# Designing a minibinder against a Bacillales acyltransferase

This site on 1-acyl-sn-glycerol-3-phosphate acyltransferase from Bacillales sets a greasy helix beside a surface rich in lysine and arginine. A binder, here of 79 residues, must cover hydrocarbon while accommodating the nearby charges. All structures and binding outcomes below are computed predictions, not measurements.

Target sequence: MSLLRTVWWFIFFFGYLLYSLPTLKKLKKLPHTLTEEEKREITHRLPKNWAKNLVQLTRTKVSVSGEDNIPPGPVLLVSNHQGNFDVPILLGYINKPFGFISKIEVKKIPLISRWMEVMECVFLDRTDRRKAIMSIRDGVEKMKAGNSIVLFPEGTRSKGSKMNEFKTGGLRLAIDSKVPIVPIKISGSYVIMEKSKWGFQPGNVSVVIGEPITLPEGKIDSKELAVQLQNVIEQLK

Starting binder: MLLMKTMEYIRRMIAINNDNDDEDYEEEVLSRRLDILEELRQWLRRDGPFGGDEDANEIILTIALFIVMFHSVPKAHLQ

A model of the two together, with the target as the first chain:
């Protein structure tokens, strides 16, 4: 991809963020007659448009299948993680409003951190086990309040087509809130940035959304669930 | 004064950038840059021309971060 397109991508990234500030301020004044779900749709409109444009500016083609599998109400979206563009791909191309889990350091980033707060994202400090447990509990409360969250259980980007082993900690979000899990497979996203020598390059990305998984009553073995989810996601499409 | 002070913090954030392909080093570089950005935020609140106007300060911080990240564009290919 040309240097000019990469420069324009960064100008758009930050320029749109600056443009978003009036909308961010208006979100405090949404009419009380709106349902919470309606408020979530309004809140996520600008971030969705921003994310979709960031992907399109790389000339990446995205195909989404199985979106009808996403039930109404709060869900835990569980996805493999191939690259940095996974978040904007999901945010821009899936119509379900959701928050995501981010490193605590992101709270220092201007405008993005404020948007992530209104989107009900979870900020996780992985260096302090007590704080990490409290952050997951906060996420559970957000889900009980009706918010959906996307989880990348690998913990890191795979940067290729092979998935890393799924970690169990984030799965407590679904176990403790009793929301359905919606498995998602992202394929080809690592090409855009992680395999580019200079800037960004176009990718061909597939997003496959599997059938929701309702957790059984009683105790749930999080290690067994992690293995189950990894196998389900691996076999999608 | 605002411009001079902001550019001082920008130069400090850019100066951390030693070329290194190690993913752990890149994360450490980002963390150190965000710490300096937080120092600029505190200066803006205390001594800046907009005082406690957080919206104006967020704009300034966003522009500062853009300049730092734009200067680092060649390294994006390492990710």
């Amino acid at each position: 991809m040309s240097l000019l397109r990469t420069v324009w991508w960064f100008i758009f990234f930050f320029g749109y963020l600056l443009y978003s500030l009036p909308t961010l301020k208006k979100l405090k004044k949404l009419p009380h007659t709106l349902t919470e779900e309606e408020k979530r749709e309004i809140t996520h409109r600008l971030p969705k448009n921003w994310a979709k444009n960031l992907v399109q500016l790389t000339r990446t083609k995205v195909s989404v299948s199985g979106e009808d599998n996403i039930p109404p109400g709060p869900v835990l979206l569980v996805s493999n993680h191939q690259g940095n563009f996974d978040v904007p791909i999901l945010l821009g191309y899936i119509n379900k409003p959701f928050g995501f889990i981010s490193k605590i350091e992101v709270k220092k980033i201007p405008l993005i951190s404020r948007w992530m707060e209104v989107m009900e994202c979870v900020f996780l400090d992985r260096t302090d086990r007590r704080k990490a447990i409290m952050s997951i509990r906060d996420g559970v409360e957000k889900m009980k309040a009706g918010n959906s969250i996307v989880l990348f259980p690998e913990g890191t980007r795979s940067k290729g087509s092979k998935m890393n082993e799924f970690k169990t900690g984030g799965l407590r979000l679904a176990i403790d809130s009793k929301v359905p899990i919606v498995p998602i497979k992202i394929s080809g996203s690592y090409v855009i940035m992680e395999k580019s020598k200079w800037g960004f390059q176009p990718g061909n990305v597939s997003v496959v959304i599997g059938e929701p998984i309702t957790l059984p009553e009683g105790k749930i073995d999080s290690k067994e669930l992690a293995v189950q989810l990894q196998n389900v996601i691996e076999q999608l499409k | 004064m605002l411009l001079m002070k902001t550019m001082e913090y920008i130069r400090r954030m850019i100066a951390i950038n030693n070329d290194n392909d190690d993913e752990d080093y890149e994360e450490e570089v980002l963390s150190r840059r965000l710490d300096i950005l937080e120092e600029l935020r505190q200066w803006l609140r205390r001594d800046g021309p907009f005082g406690g106007d957080e919206d104006a300060n967020e704009i300034i911080l966003t522009i500062a971060l853009f300049i730092v990240m734009f200067h680092s564009v060649p390294k994006a290919h390492l990710q």

Each trial edits the parent, meaning the best binder so far.

## 1. Glu58→Val/Leu65→Tyr/Val73→Leu/Ala76→Leu

The binder is altered by these four edits, and its predicted grip is greatly loosened. No reliable pose emerges. In the parent, Glu58 hydrogen-bonds to the backbone of target Leu111, while Leu65 and Val73 meet target Phe14 and Phe10. Disturbing any of these could be responsible.

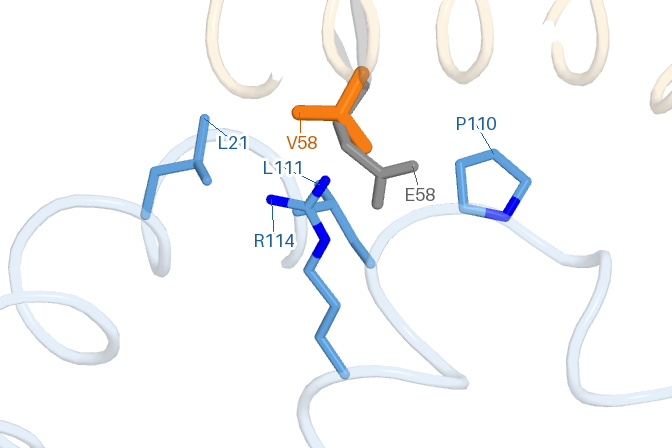
Glu58→Val, with the old side chain gray, the new one orange, and target Leu21, Pro110, Leu111 and Arg114 blue. In every panel, a dashed line is a polar contact in that particular model; the text follows the consensus of the predictions, so the two can differ.

## 2. Asn18→Asp

Asn18→Asp makes essentially no difference to predicted binding. Neither side chain keeps contact with the target from this binder loop, and the parent stays.

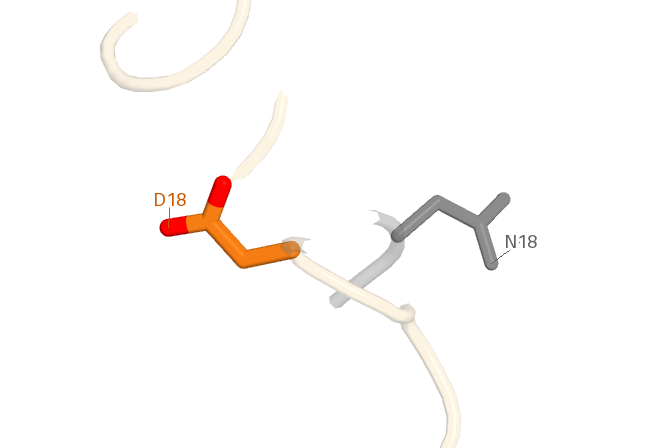
Asn18→Asp, with no target residue near enough to draw.

## 3. Leu37→Ala/Arg41→Val/Ile59→Met/Ala76→Glu

Following these edits, the binder is predicted to bind far less tightly. Its placement is uncertain, so only the parent offers clues: Leu37 rests on target Pro110, Ile59 meets target Leu18 and Leu21, and Arg41 hydrogen-bonds to the backbone of target Lys108. A valine side chain cannot make that bond, one possible cause among several.

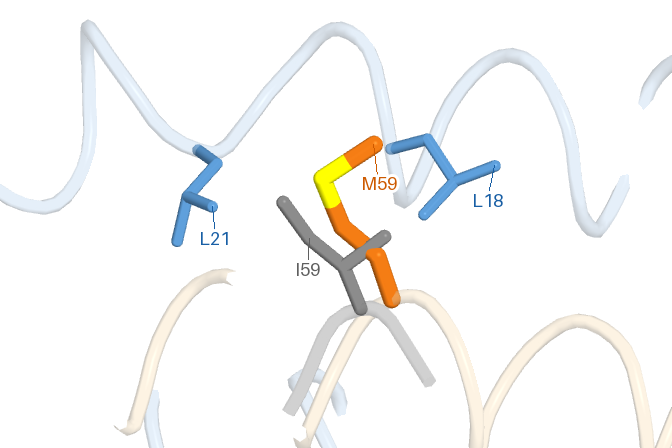
Ile59→Met beside target Leu18 and Leu21.

## 4. Glu26→Gln/Glu58→Asp/His77→Tyr

With this variant, binding is expected to increase, and it becomes the parent. The shorter Asp58 trades a hydrogen bond to the backbone of target Leu111 for a salt bridge with target Arg114. Tyr77 hydrogen-bonds to the target backbone at Leu3, where histidine used Lys197, and stays against target Trp198. Gln26 makes no lasting contact. Either new interaction could explain the gain.

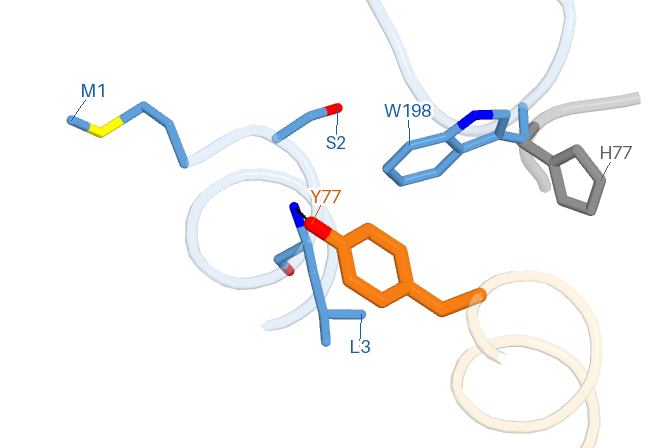
His77→Tyr near target Leu3 and Trp198, with the old binder laid onto the new pose.

## 5. Glu38→Asp/Thr62→Leu/Phe70→Ile

This change seems to do nothing for predicted binding, and it is not kept. Leu62 gains target Phe14, Leu17 and Pro110 but leaves Leu111. Ile70 only grazes target Val7, which phenylalanine covers, and Asp38 loses a marginal contact with target Lys108. Gains and losses may cancel.

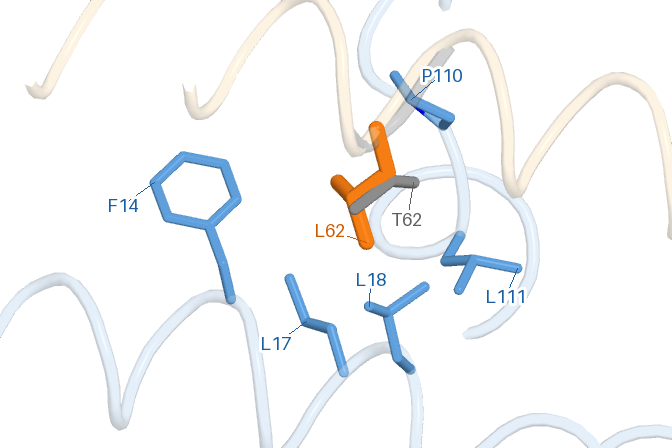
Thr62→Leu among target Phe14, Leu17, Leu18, Pro110 and Leu111.

## 6. Leu34→Trp/Asp55→Trp/Tyr77→Met

These edits sharply loosen the binder's modelled grip. Trp55 reaches more of the target but forfeits salt bridges with its Lys25 and Arg114. Trp34 loses target Lys108, and Met77 loses the hydrogen bond to target Leu3. Added bulk appears a poor substitute for these polar interactions.

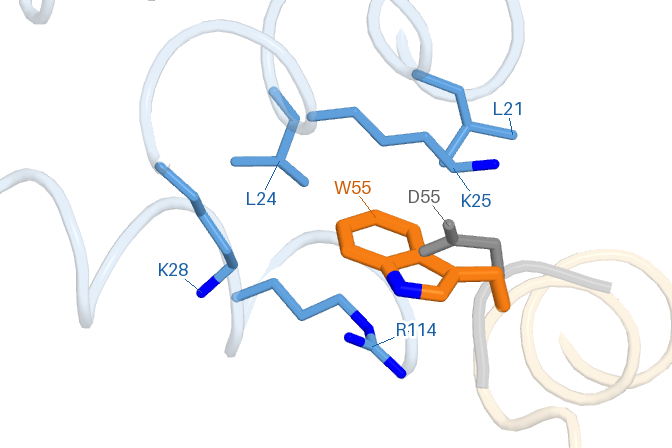
Asp55→Trp beside target Leu21, Leu24, Lys25, Lys28 and Arg114.

## 7. Glu27→Lys/Arg41→Ala/Asp58→Glu/Tyr77→Val

In the prediction, these edits make the binder bind far worse. Lys27 puts a positive charge beside target Lys103 and Arg157, probably turning attraction into repulsion. Ala41 and Val77 also give up hydrogen bonds to the target backbone. Glu58 retains the bridge to target Arg114, making it a less likely cause.

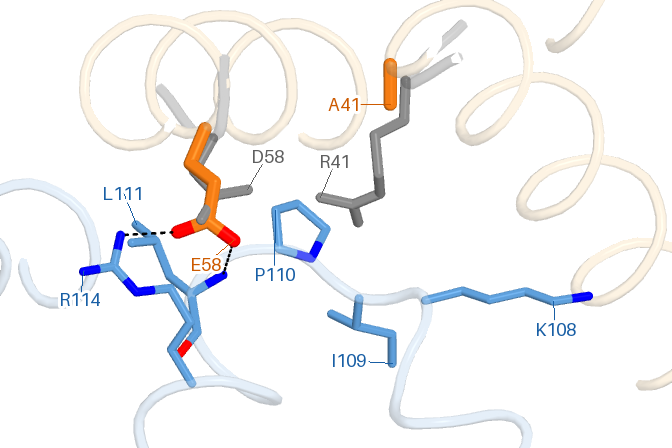
Asp58→Glu/Arg41→Ala around target Lys108, Pro110, Leu111 and Arg114.

## 8. Leu37→Ile/Glu54→Asp/Met69→Gln/Val73→Ile

Following these edits, the binder is expected to hold less tightly. Target Phe14 loses contact with binder positions 69 and 65, and Ile37 only brushes target Pro110. Asp54 and Ile73 behave much like their predecessors. Poorer hydrophobic coverage is a plausible explanation, since polar glutamine suits an aromatic surface less than methionine does.

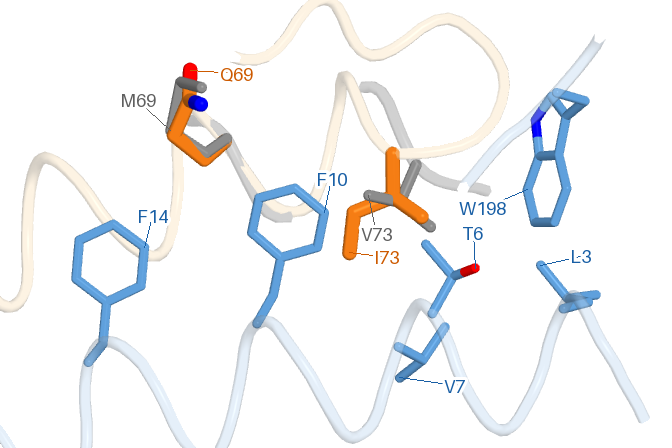
Val73→Ile/Met69→Gln near target Phe10, Phe14 and Trp198.

## 9. Tyr77→His

With Tyr77→His, binding is expected to stay level with the parent, which is retained. Histidine gives up target Leu3 and Trp198 for a glancing contact with Lys197. The tyrosine's hydrogen bond therefore seems dispensable, pointing to Asp58, or possibly Gln26, for the gain in trial 4.

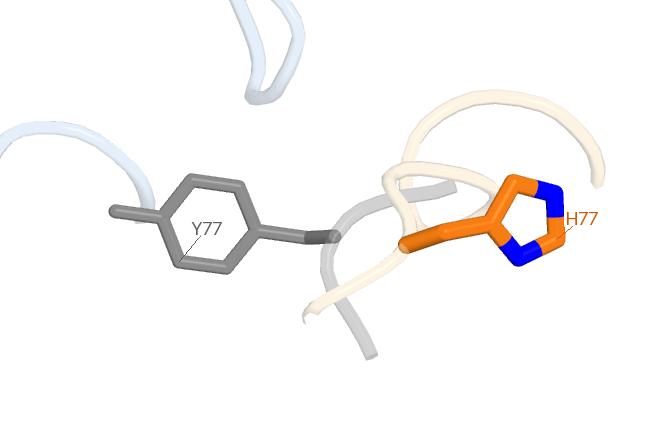
Tyr77→His, with the old binder laid onto the new pose and no target residue near enough to draw.

## 10. Glu27→Tyr/Arg41→Ile/Ile59→Leu

This change seems to hurt predicted binding badly, leaving no dependable pose. Tyrosine cannot reproduce the salt bridges from binder Glu27 to target Lys103 and Arg157, nor can isoleucine replace the hydrogen bond from binder Arg41. Both positions also change in trial 7, so their effects remain entangled, and Leu59 may contribute.

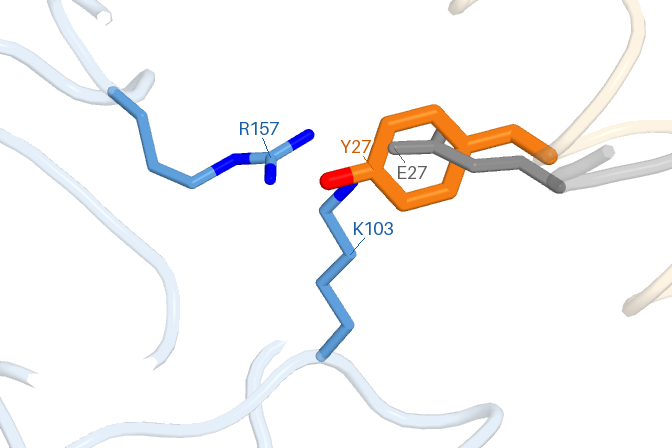
Glu27→Tyr beside target Lys103 and Arg157.

## 11. Glu23→Asp/Asp58→Glu/Thr62→Leu/Leu65→Phe

Altered in these four places, the binder has a looser predicted grip. Asp23 preserves the bridges to target Arg157 and Lys159, while Leu62 and Phe65 broaden hydrophobic contact. Glu58 regains the backbone bond to target Leu111 but loses the bridge to Arg114. That loss may matter, although trial 7 shows that glutamate can form the bridge in another setting.

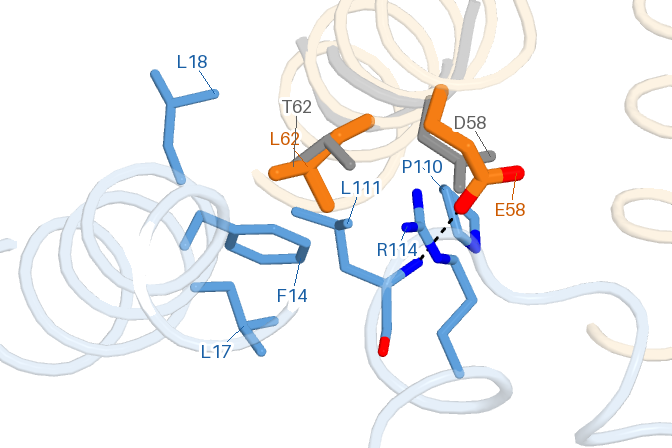
Thr62→Leu/Asp58→Glu near target Phe14, Leu18, Leu111 and Arg114.

## 12. Glu54→Gln/Asp55→Thr/Met69→Phe

These edits make computed binding worse. Thr55 still touches target Leu21 but has no charge to pair with Lys25 and Arg114. Gln54 leans against target Arg114, and Phe69 maintains contact with target Phe14. As in trial 6, the missing carboxylate at binder position 55 is a likely cause.

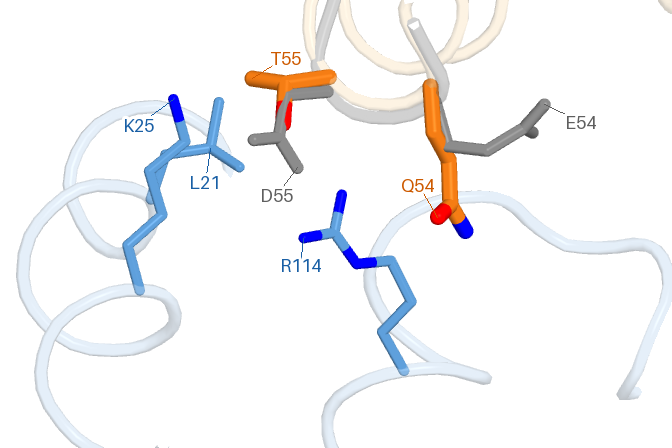
Asp55→Thr/Glu54→Gln beside target Leu21, Lys25 and Arg114.

## 13. Pro74→Leu

Following Pro74→Leu, the binder is predicted to bind more tightly, and the edit is carried forward. Proline makes no stable contact and leucine only skims target Leu3, so contacts explain little. The position lies in the binder's third helix, where restoring a backbone NH may steady the structure.

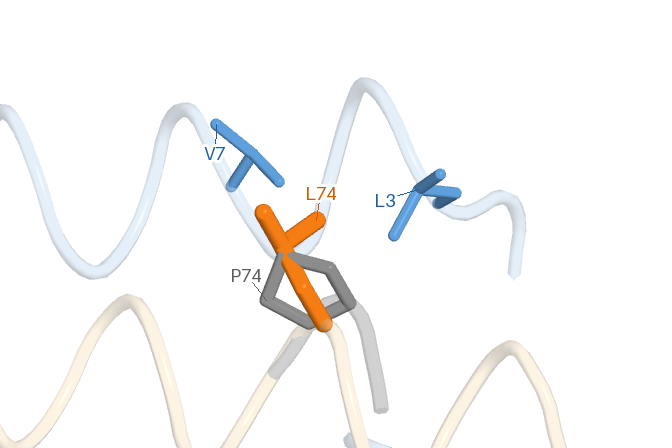
Pro74→Leu near target Leu3 and Val7.

## 14. Leu34→Trp

With Leu34→Trp alone, binding is expected to decrease. Both side chains lie against target Lys108 and Ile109, so no lost partner accounts for it. The rigid indole may simply fit less well than leucine, which could also contribute in trial 6.

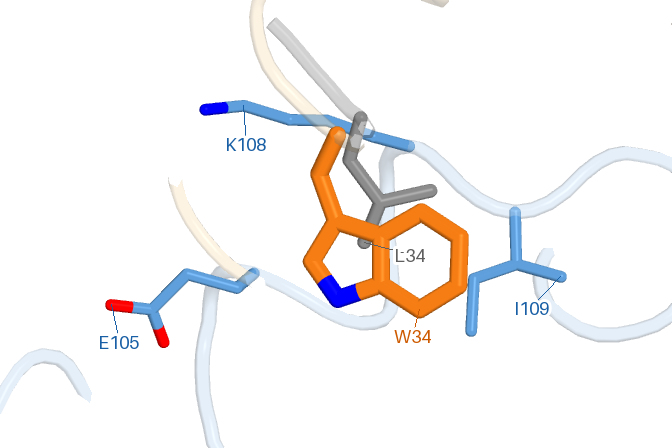
Leu34→Trp beside target Glu105, Lys108 and Ile109.

## 15. Asn18→Asp/Glu23→Trp/Ser31→Phe/Tyr77→His

This change seems to help predicted binding, and all four edits enter the parent. Trp23 surrenders salt bridges with target Arg157 and Lys159, but settles against target Met193 and Trp198 and hydrogen-bonds to the Met193 backbone. Binder Asp24 and Asp22 take over the vacated charges.

Phe31 covers target Lys103 and Glu105, where serine hardly reaches. Asp18 and His77 are each neutral when tried alone on earlier parents, so the two large aromatics are the likelier contributors, though neither is isolated.

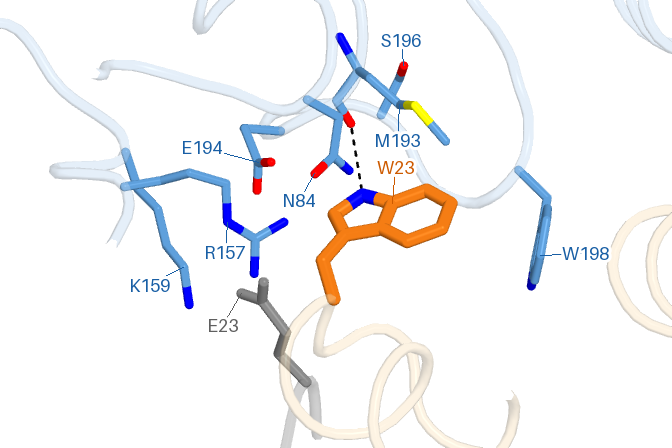
Glu23→Trp among target Arg157, Lys159, Met193 and Trp198.

## 16. Trp23→Tyr/Asp55→Gln/Asp58→Gly

These edits leave the binder's predicted grip much looser. Gln55 and Gly58 remove the salt bridges to target Lys25 and Arg114, and glycine may also destabilize the helix. Tyr23 keeps contact with target Met193 but loses the hydrogen bond and target Trp198, while binder Asp22 parts from target Lys159. With two regions disturbed, the cost cannot be apportioned.

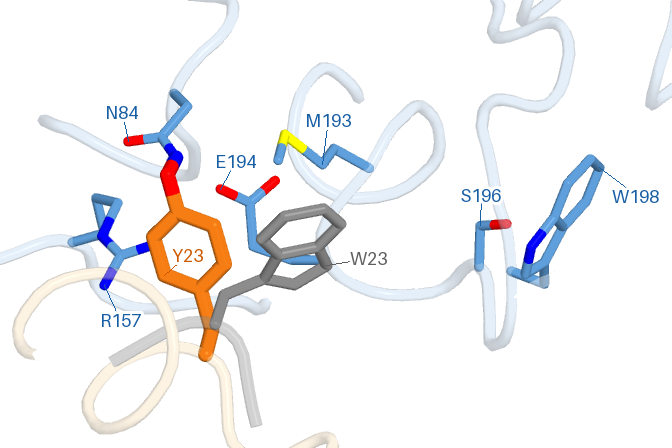
Trp23→Tyr near target Arg157, Met193 and Trp198.

## What the target asks of a binder

The best design comes from trial 15 and is predicted to bind far better than the start. It carries Asn18→Asp/Glu23→Trp/Glu26→Gln/Ser31→Phe/Glu58→Asp/Pro74→Leu, with position 77 back to histidine.

Final binder: MLLMKTMEYIRRMIAINDDNDDWDYQEEVLFRRLDILEELRQWLRRDGPFGGDEDANDIILTIALFIVMFHSVLKAHLQ

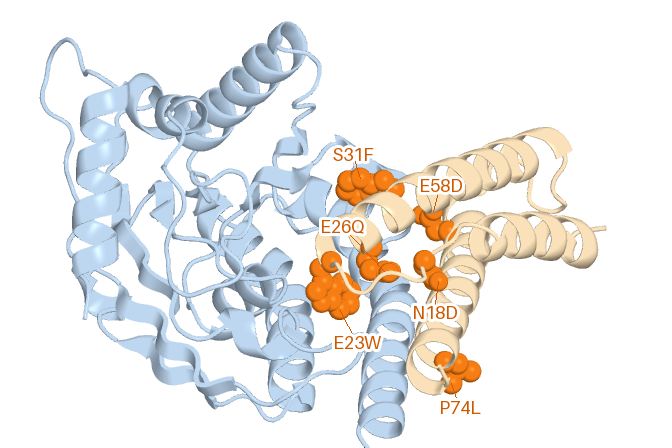
The final complex, with the target pale blue, the binder pale orange and side chains that differ from the start as orange spheres.

The predictions favor a hydrophobic face on the binder's third helix, where Ile59, Thr62, Leu65, Phe66, Met69, Phe70 and Val73 follow the target helix from Val7 to Leu21. At one end, they favor aspartates at binder positions 55 and 58, facing target Lys25 and Arg114. At the other, leucine is preferred to proline at 74, while 77 accepts histidine or tyrosine.

On the binder's second helix and the preceding loop, the favored arrangement combines aromatics at 23 and 31 with acids at 22, 24, 27 and 35, which pair with the target's lysines and arginine. Binder Leu34, Leu37 and Arg41 hold the target stretch from Lys108 to Pro110.

The predictions argue against tryptophan at binder position 34. They also disfavor every variant lacking binder Glu27, Arg41 or Asp55, though those losses always come with other edits. Removing an acid looks risky unless a neighbor can take over its salt bridges.